# Design review: a minibinder against a fungal ubiquitin-like protease domain

An arginine stood out in one loop of the target, its positive charge directly following two hydrophobic leucines. The target was a ubiquitin-like protease family profile domain-containing protein from Physalacriaceae, and the binder was a helical miniprotein of 63 residues.

Target sequence: MLSNEYDIYVAQFGHPLLRGAKHWSIVVMTDPKKMTGIAYQISGGTETYEVKPPEGVDLLDTPTYMGRVKVGKVSSNMVYGDNGVVSLGFILTRTPVVLGNVHWNCQNWVAEGLKRLKDAHHSIDDDSLESLQRRLSSVERESRD

Starting binder: MKKLTKKEIKQLVEDFRKQLERQEGGDVSDKEVMAAIIFFAEMQGVPKADIKILAQQLSDYGQ

The two are predicted to dock like this:
């Protein structure tokens, strides 16, 4: 059976009245019509960051979702479990956090995760952290029509 | 983060309540809404002192 390809996004989350760096997650979009997929992210703050277990996400049902940019593609059999240490899920869940540095946050984690995926020969676009920040600054939340 | 006005607090609570109630398929408590707002602000790296101010404003709104 042929494997499907999923688009990979960086999705951002915020609220207009809450100031701070927007939260980012890497989303493997498994159902683009419903805008649902698998989210890879960290949680916590400067002293407590942890890599969350991968979890399902419904972007349109997430109140803080504020848009996304496409950053690559992955075959469904390369997401998790099929190819061990080179799978997308293995790489992202082993991407380290930095504690105790006020200039480091989830956006740095996402950039490092994407770099590790690219180094492992996943089809990842060539964005820097700054490029992702610029791209995400111009996106808006999708509306259903 | 500067102190929010009463109108801004109301908007914040209403935005989070609407989405949480849609996700849950029914009513959510004021405490659940406030916890979601605080959790999200912490994830955005809002300093602890500002979190305390926000939590107090949310508690005052709920009275």
């Amino acid at each position: 059976m042929l494997s499907n390809e999923y688009d990979i996004y960086v999705a951002q989350f915020g609220h207009p009245l809450l100031r701070g760096a927007k939260h980012w997650s890497i989303v493997v979009m498994t159902d683009p019509k419903k805008m649902t997929g698998i989210a890879y992210q960290i949680s916590g703050g400067t002293e407590t960051y942890e890599v969350k277990p991968p979890e399902g996400v419904d972007l349109l049902d997430t109140p803080t979702y504020m848009g996304r940019v496409k950053v690559g593609k992955v075959s469904s059999n390369m997401v998790y479990g099929d190819n061990g240490v080179v799978s997308l899920g293995f790489i992202l869940t082993r991407t380290p956090v930095v504690l105790g540095n006020v200039h480091w946050n989830c956006q740095n984690w996402v950039a490092e995760g994407l770099k590790r995926l690219k180094d492992a020969h996943h089809s990842i676009d060539d964005d820097s952290l700054e490029s992702l920040q610029r791209r995400l600054s111009s996106v808006e939340r999708e509306s259903r029509d | 983060m500067k102190k929010l006005t009463k109108k801004e607090i109301k908007q914040l609570v209403e935005d989070f309540r609407k989405q949480l109630e849609r996700q849950e398929g029914g009513d959510v408590s004021d405490k659940e809404v406030m916890a979601a707002i605080i959790f999200f602000a912490e994830m955005q790296g809002v300093p602890k002192a500002d979190i305390k101010i926000l939590a107090q404003q949310l508690s005052d709104y709920g009275q």

All structures and binding outcomes here were computed, not measured. Each design made substitutions in the template, meaning the best binder up to that point. The first template was the starting binder, which could not be placed reliably on the target.

## 1. Q19G

The binder with Q19G was predicted to bind about as avidly as the template. Its Gly19, in helix 1, only grazed target Pro63, having no side chain to offer. The substitution was set aside.

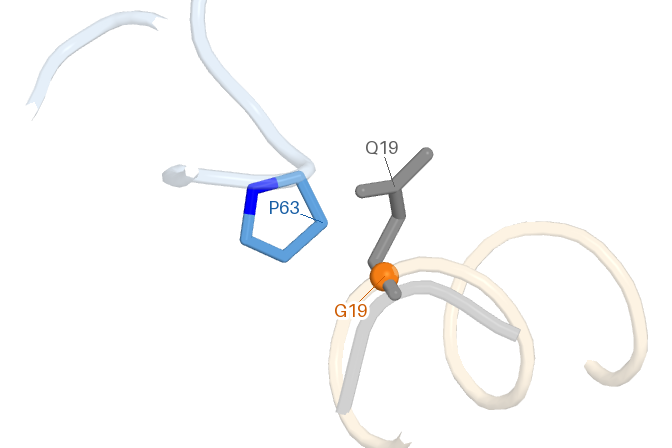
Q19G beside target Pro63, with the old side chain in gray, the new residue in orange and the target's residues in blue. Throughout, dashed lines are the polar contacts of just the one model drawn; the text counts only contacts that most of the models share.

## 2. E8F

E8F was a predicted setback. It replaced an acid in helix 1 with an aromatic ring, but neither version docked convincingly, so contacts could not explain the decline. The template stayed.

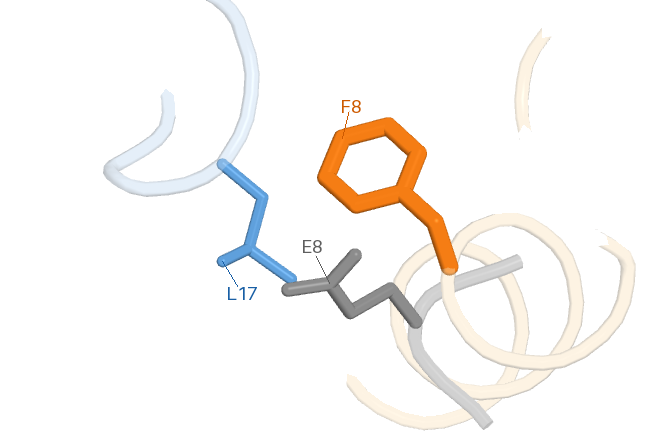
E8F shown with target Leu17.

## 3. K2E

For K2E, the short version was no expected change in binding. Reversing this charge in the binder's N-terminal loop left its placement uncertain, and the substitution was dropped.

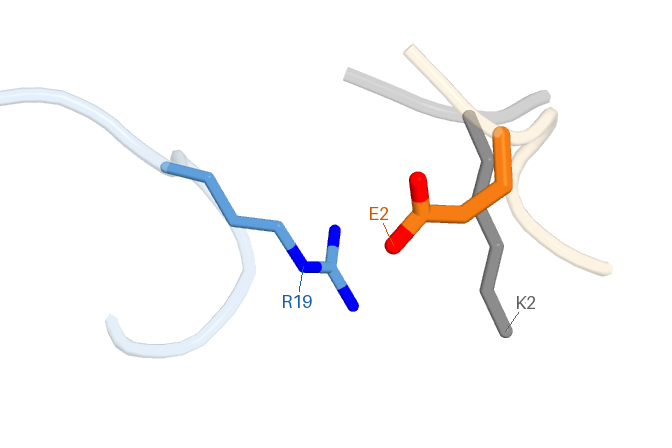
K2E shown with target Arg19.

## 4. R22Y and F40Y

With R22Y and F40Y made, binding was predicted to be poorer. Helix 1 lost a positive charge and a ring in helix 2 gained a hydroxyl. No reliable complex emerged to show which mattered, and neither was kept.

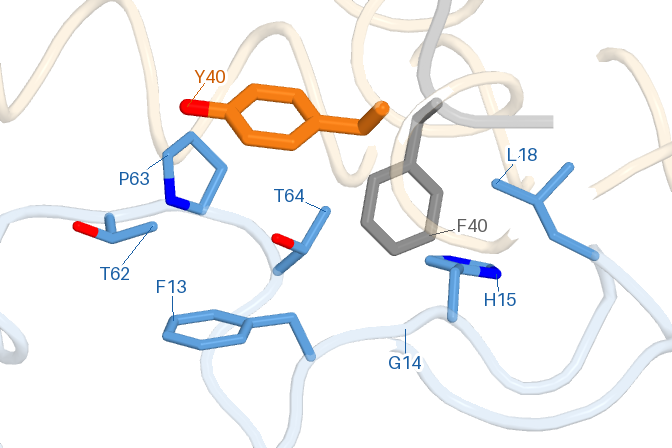
F40Y shown with target Phe13, Gly14, His15, Leu18, Thr62, Pro63 and Thr64.

## 5. F40M and K52A

The binder with F40M and K52A was expected to bind more avidly than the template. It now adopted a defined position, with Met40 in helix 2 nestled against target Phe13, Gly14, Leu18 and Thr64. Binder Ala52, in helix 3, made no consistent contact.

A flexible methionine may have fitted this patch better than a rigid ring, although removing the lysine could have helped indirectly. Neither was tested alone, and both entered the template.

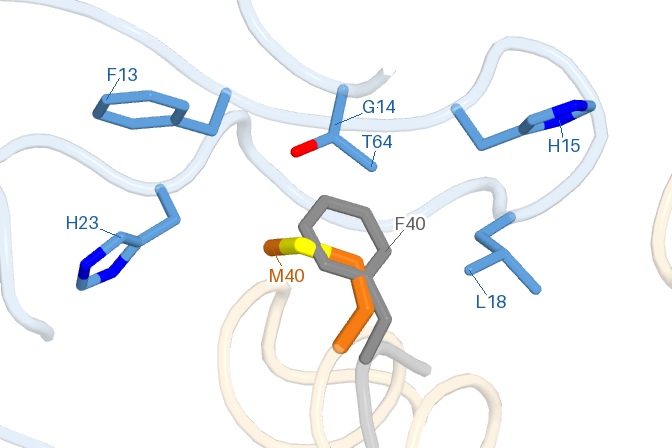
F40M shown with target Phe13, Gly14, His15, Leu18, His23 and Thr64.

## 6. F16Y

F16Y was computed to be a large setback. In the template, Phe16 of helix 1 rested against target His15 and Thr64; with tyrosine, the binder no longer docked reliably. The added hydroxyl may have lacked room or a hydrogen-bond partner. Phenylalanine was retained.

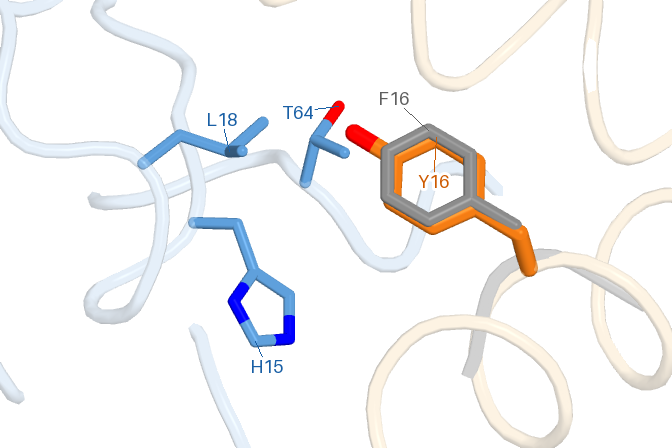
F16Y overlaid on the template's pose, with target His15, Leu18 and Thr64.

## 7. F16L

In short, F16L meant far worse predicted binding. Leucine kept the position hydrophobic, yet the complex became uncertain and the design was discarded. A smaller, branched side chain probably could not replace the flat ring against target His15 and Thr64.

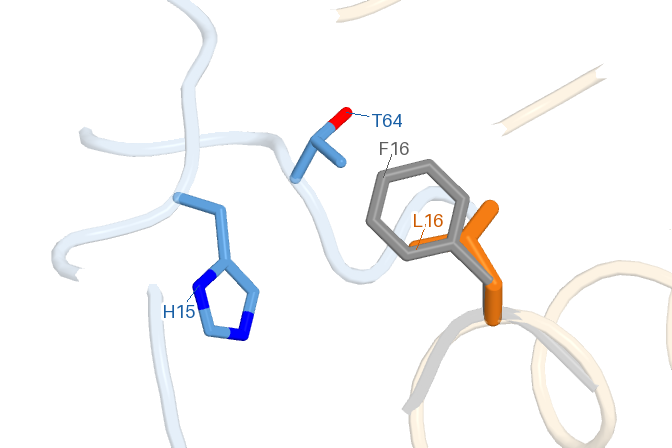
F16L overlaid on the template's pose, with target His15 and Thr64.

## 8. F16Y and L54F

When F16Y and L54F were combined, modelled binding was much poorer. Binder Leu54, in helix 3, had only brushed target Leu18. Enlarging it did not restore the docking that F16Y had already disrupted on its own, and the template was unchanged.

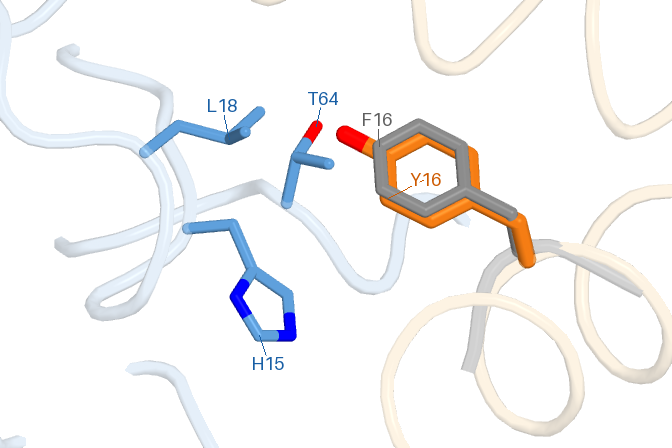
F16Y from the paired design, laid onto the template's pose with target His15, Leu18 and Thr64.

## 9. F16N and Q44H

The binder with F16N and Q44H was predicted to bind far less avidly than the template. Binder Gln44, in helix 2, had lain against target Gly14, Gly20 and Ala21. It had also hydrogen-bonded to the backbone of target His15, Leu18 and Gly20, with a main-chain bond to Ala21.

Histidine may have lacked the reach and geometry of that amide, while asparagine removed the ring at binder position 16. Either could explain why the variant found no settled position, and both were rejected.

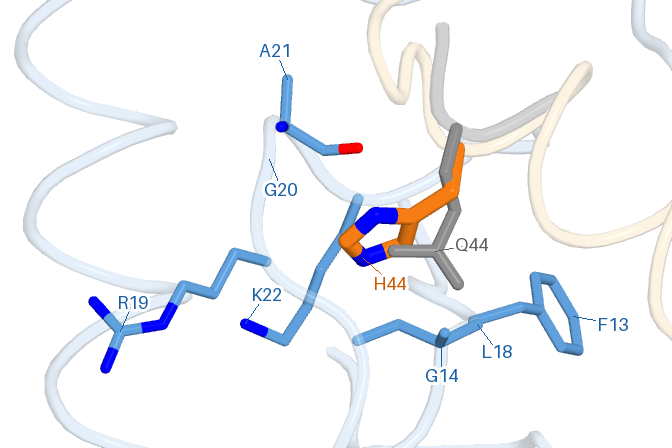
Q44H shown with target Phe13, Gly14, Leu18, Arg19, Gly20, Ala21 and Lys22.

## 10. V46Y

V46Y was a large predicted improvement. Val46, in the binder loop after helix 2, had scarcely reached target Gly20. Tyrosine lay against target Leu18 and hydrogen-bonded to the backbone of Arg19, so its length and combination of ring and hydroxyl probably suited this loop.

Nearby contacts shifted too. Binder Gln44 gained a hydrogen bond to the backbone of target Ala21, but lost its bond to His15 and its packing against Gly14. Binder Ala41 lost contact with target Leu18. V46Y joined the template.

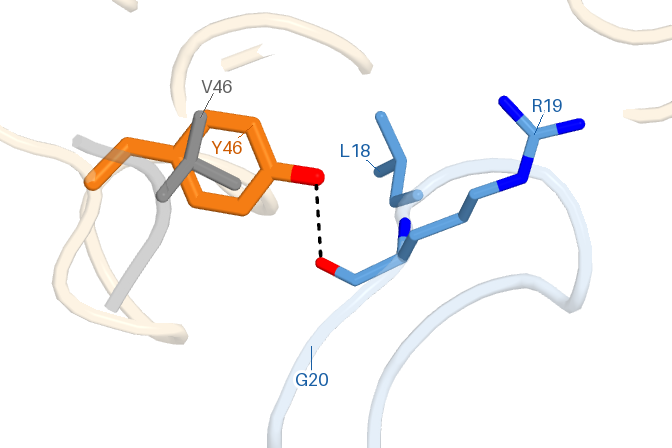
V46Y shown with target Leu18, Arg19 and Gly20.

## 11. E8H

The verdict on E8H was far worse expected binding. Binder Glu8 had leaned on target Leu17 and formed a salt bridge with Arg19. Histidine preserved the leucine contact but lost the bridge, suggesting that the charge pair was the valuable part. Glutamate stayed.

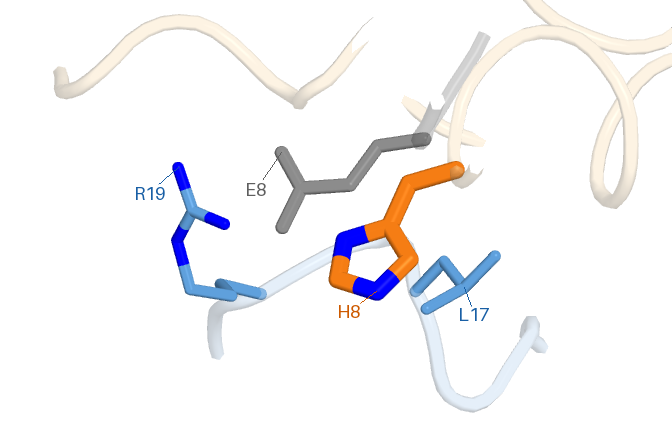
E8H shown with target Leu17 and Arg19.

## 12. L12Y and Q23V

With L12Y and Q23V in helix 1, binding was predicted to be much poorer. Binder Leu12 had fitted against target His15, Leu17 and Leu18, and binder Gln23 against target Asp61 and Pro63. The variant had no dependable placement and was dropped. Tyrosine may have crowded the first patch, or valine fallen short of the second; the pair did not separate these effects.

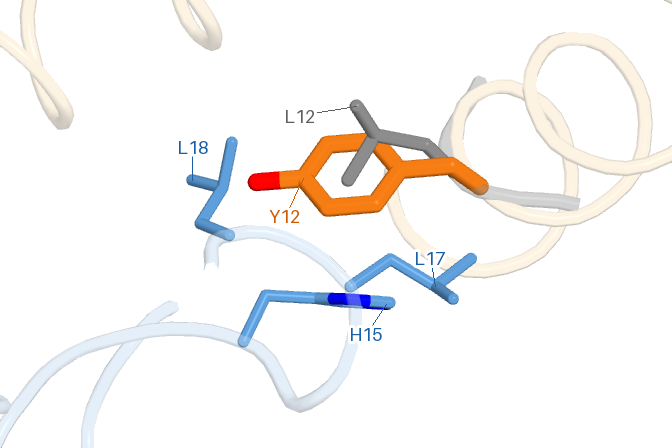
L12Y overlaid on the template's pose, with target His15, Leu17 and Leu18.

## 13. E8L

E8L was a major setback in the prediction and was not kept. Leucine could in principle pack against target Leu17, but it had no charge to pair with Arg19, which may be why the binder lost its defined position.

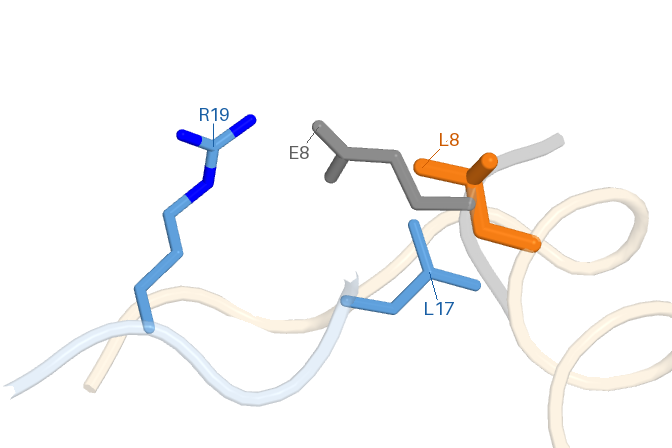
E8L shown with target Leu17 and Arg19.

## 14. E8W

Put briefly, E8W gave far worse computed binding. The complex again became uncertain, and the template stood. Even a large aromatic surface apparently could not make up for the salt bridge to target Arg19.

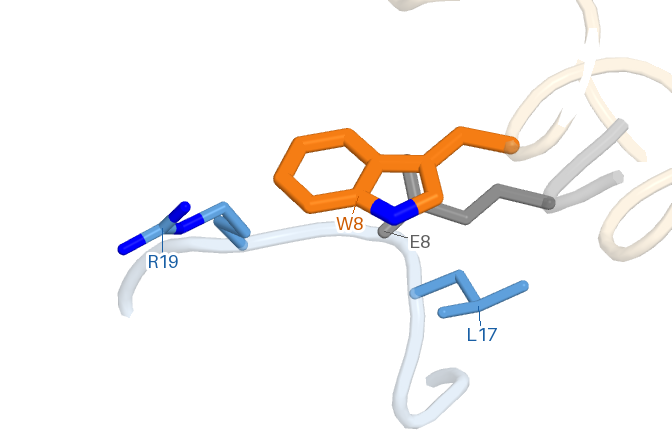
E8W shown with target Leu17 and Arg19.

## 15. L12H

Once L12H was made, binding was expected to be much poorer. No reliable docking remained, plausibly because a polar ring was a poor partner for target Leu17 and Leu18. The binder kept Leu12.

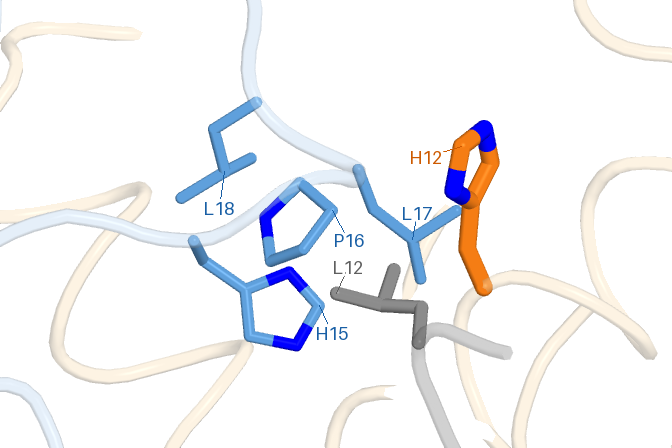
L12H shown with target His15, Pro16, Leu17 and Leu18.

## 16. Q19G and M34I

The binder with Q19G and M34I was predicted to bind far more avidly than the template. Binder Gln19 had packed against target Pro63, which glycine only skimmed. Position 34, in binder helix 2, made no lasting target contact before or after. Binder Arg22 also came close to target Arg144, normally an unfavorable pairing.

These contacts did not explain the gain. Q19G alone had been neutral, but in the starting binder, so that result could not assign the credit here. Both substitutions were kept.

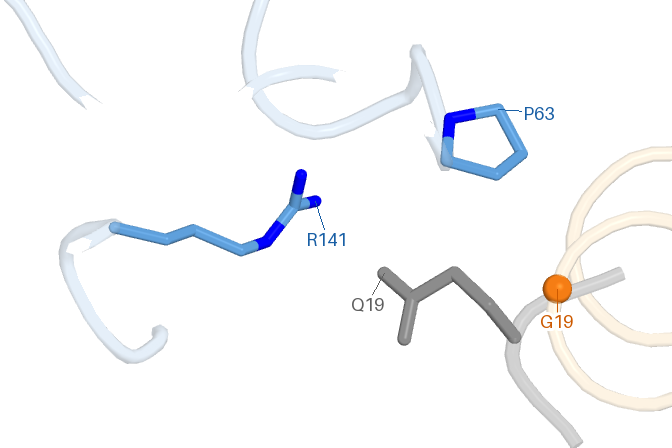
Q19G shown with target Pro63 and Arg141.

## What the predictions favored

The best binder was design 16, carrying Q19G, M34I, F40M, V46Y and K52A. Its interface was modelled with confidence, and its predicted binding was far better than the starting binder's.

Final binder: MKKLTKKEIKQLVEDFRKGLERQEGGDVSDKEVIAAIIFMAEMQGYPKADIAILAQQLSDYGQ

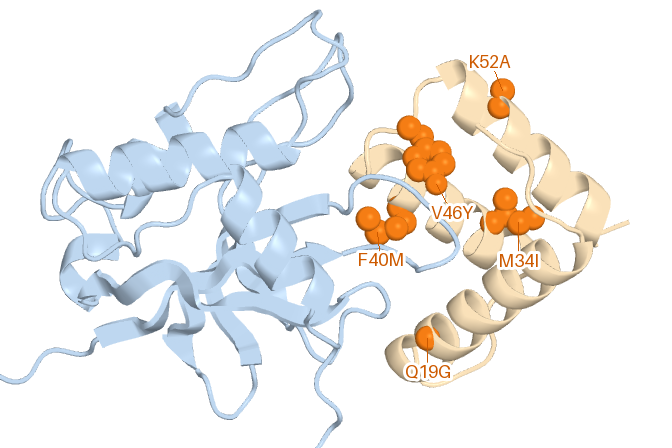
The whole final complex, with the target in pale blue, the binder in pale orange and side chains that differ from the start as orange spheres.

The predictions favored a binder that gripped the target loop from Gly14 to Lys22. In binder helix 1, that meant an acid at position 8 for target Arg19, leucine at 12 for target His15, Leu17 and Leu18, and phenylalanine at 16 for target His15, Leu18 and Thr64. Binder Asp15 added a hydrogen bond to target His15, and binder Gln23 one to the backbone of target Asp61.

Further along the binder, tyrosine was favored at position 46, where it combined packing with a hydrogen bond to the target backbone. The best model also used a flexible hydrophobic methionine at 40 and a backbone-binding glutamine at 44, though these positions were varied only alongside others. Binder Gly19 and Ile34 were favored as a pair, for reasons that remained unclear.

The changes to avoid, according to the predictions, were removing the binder's charge at position 8, putting a polar ring at 12, and replacing Phe16, even with residues as similar as tyrosine or leucine.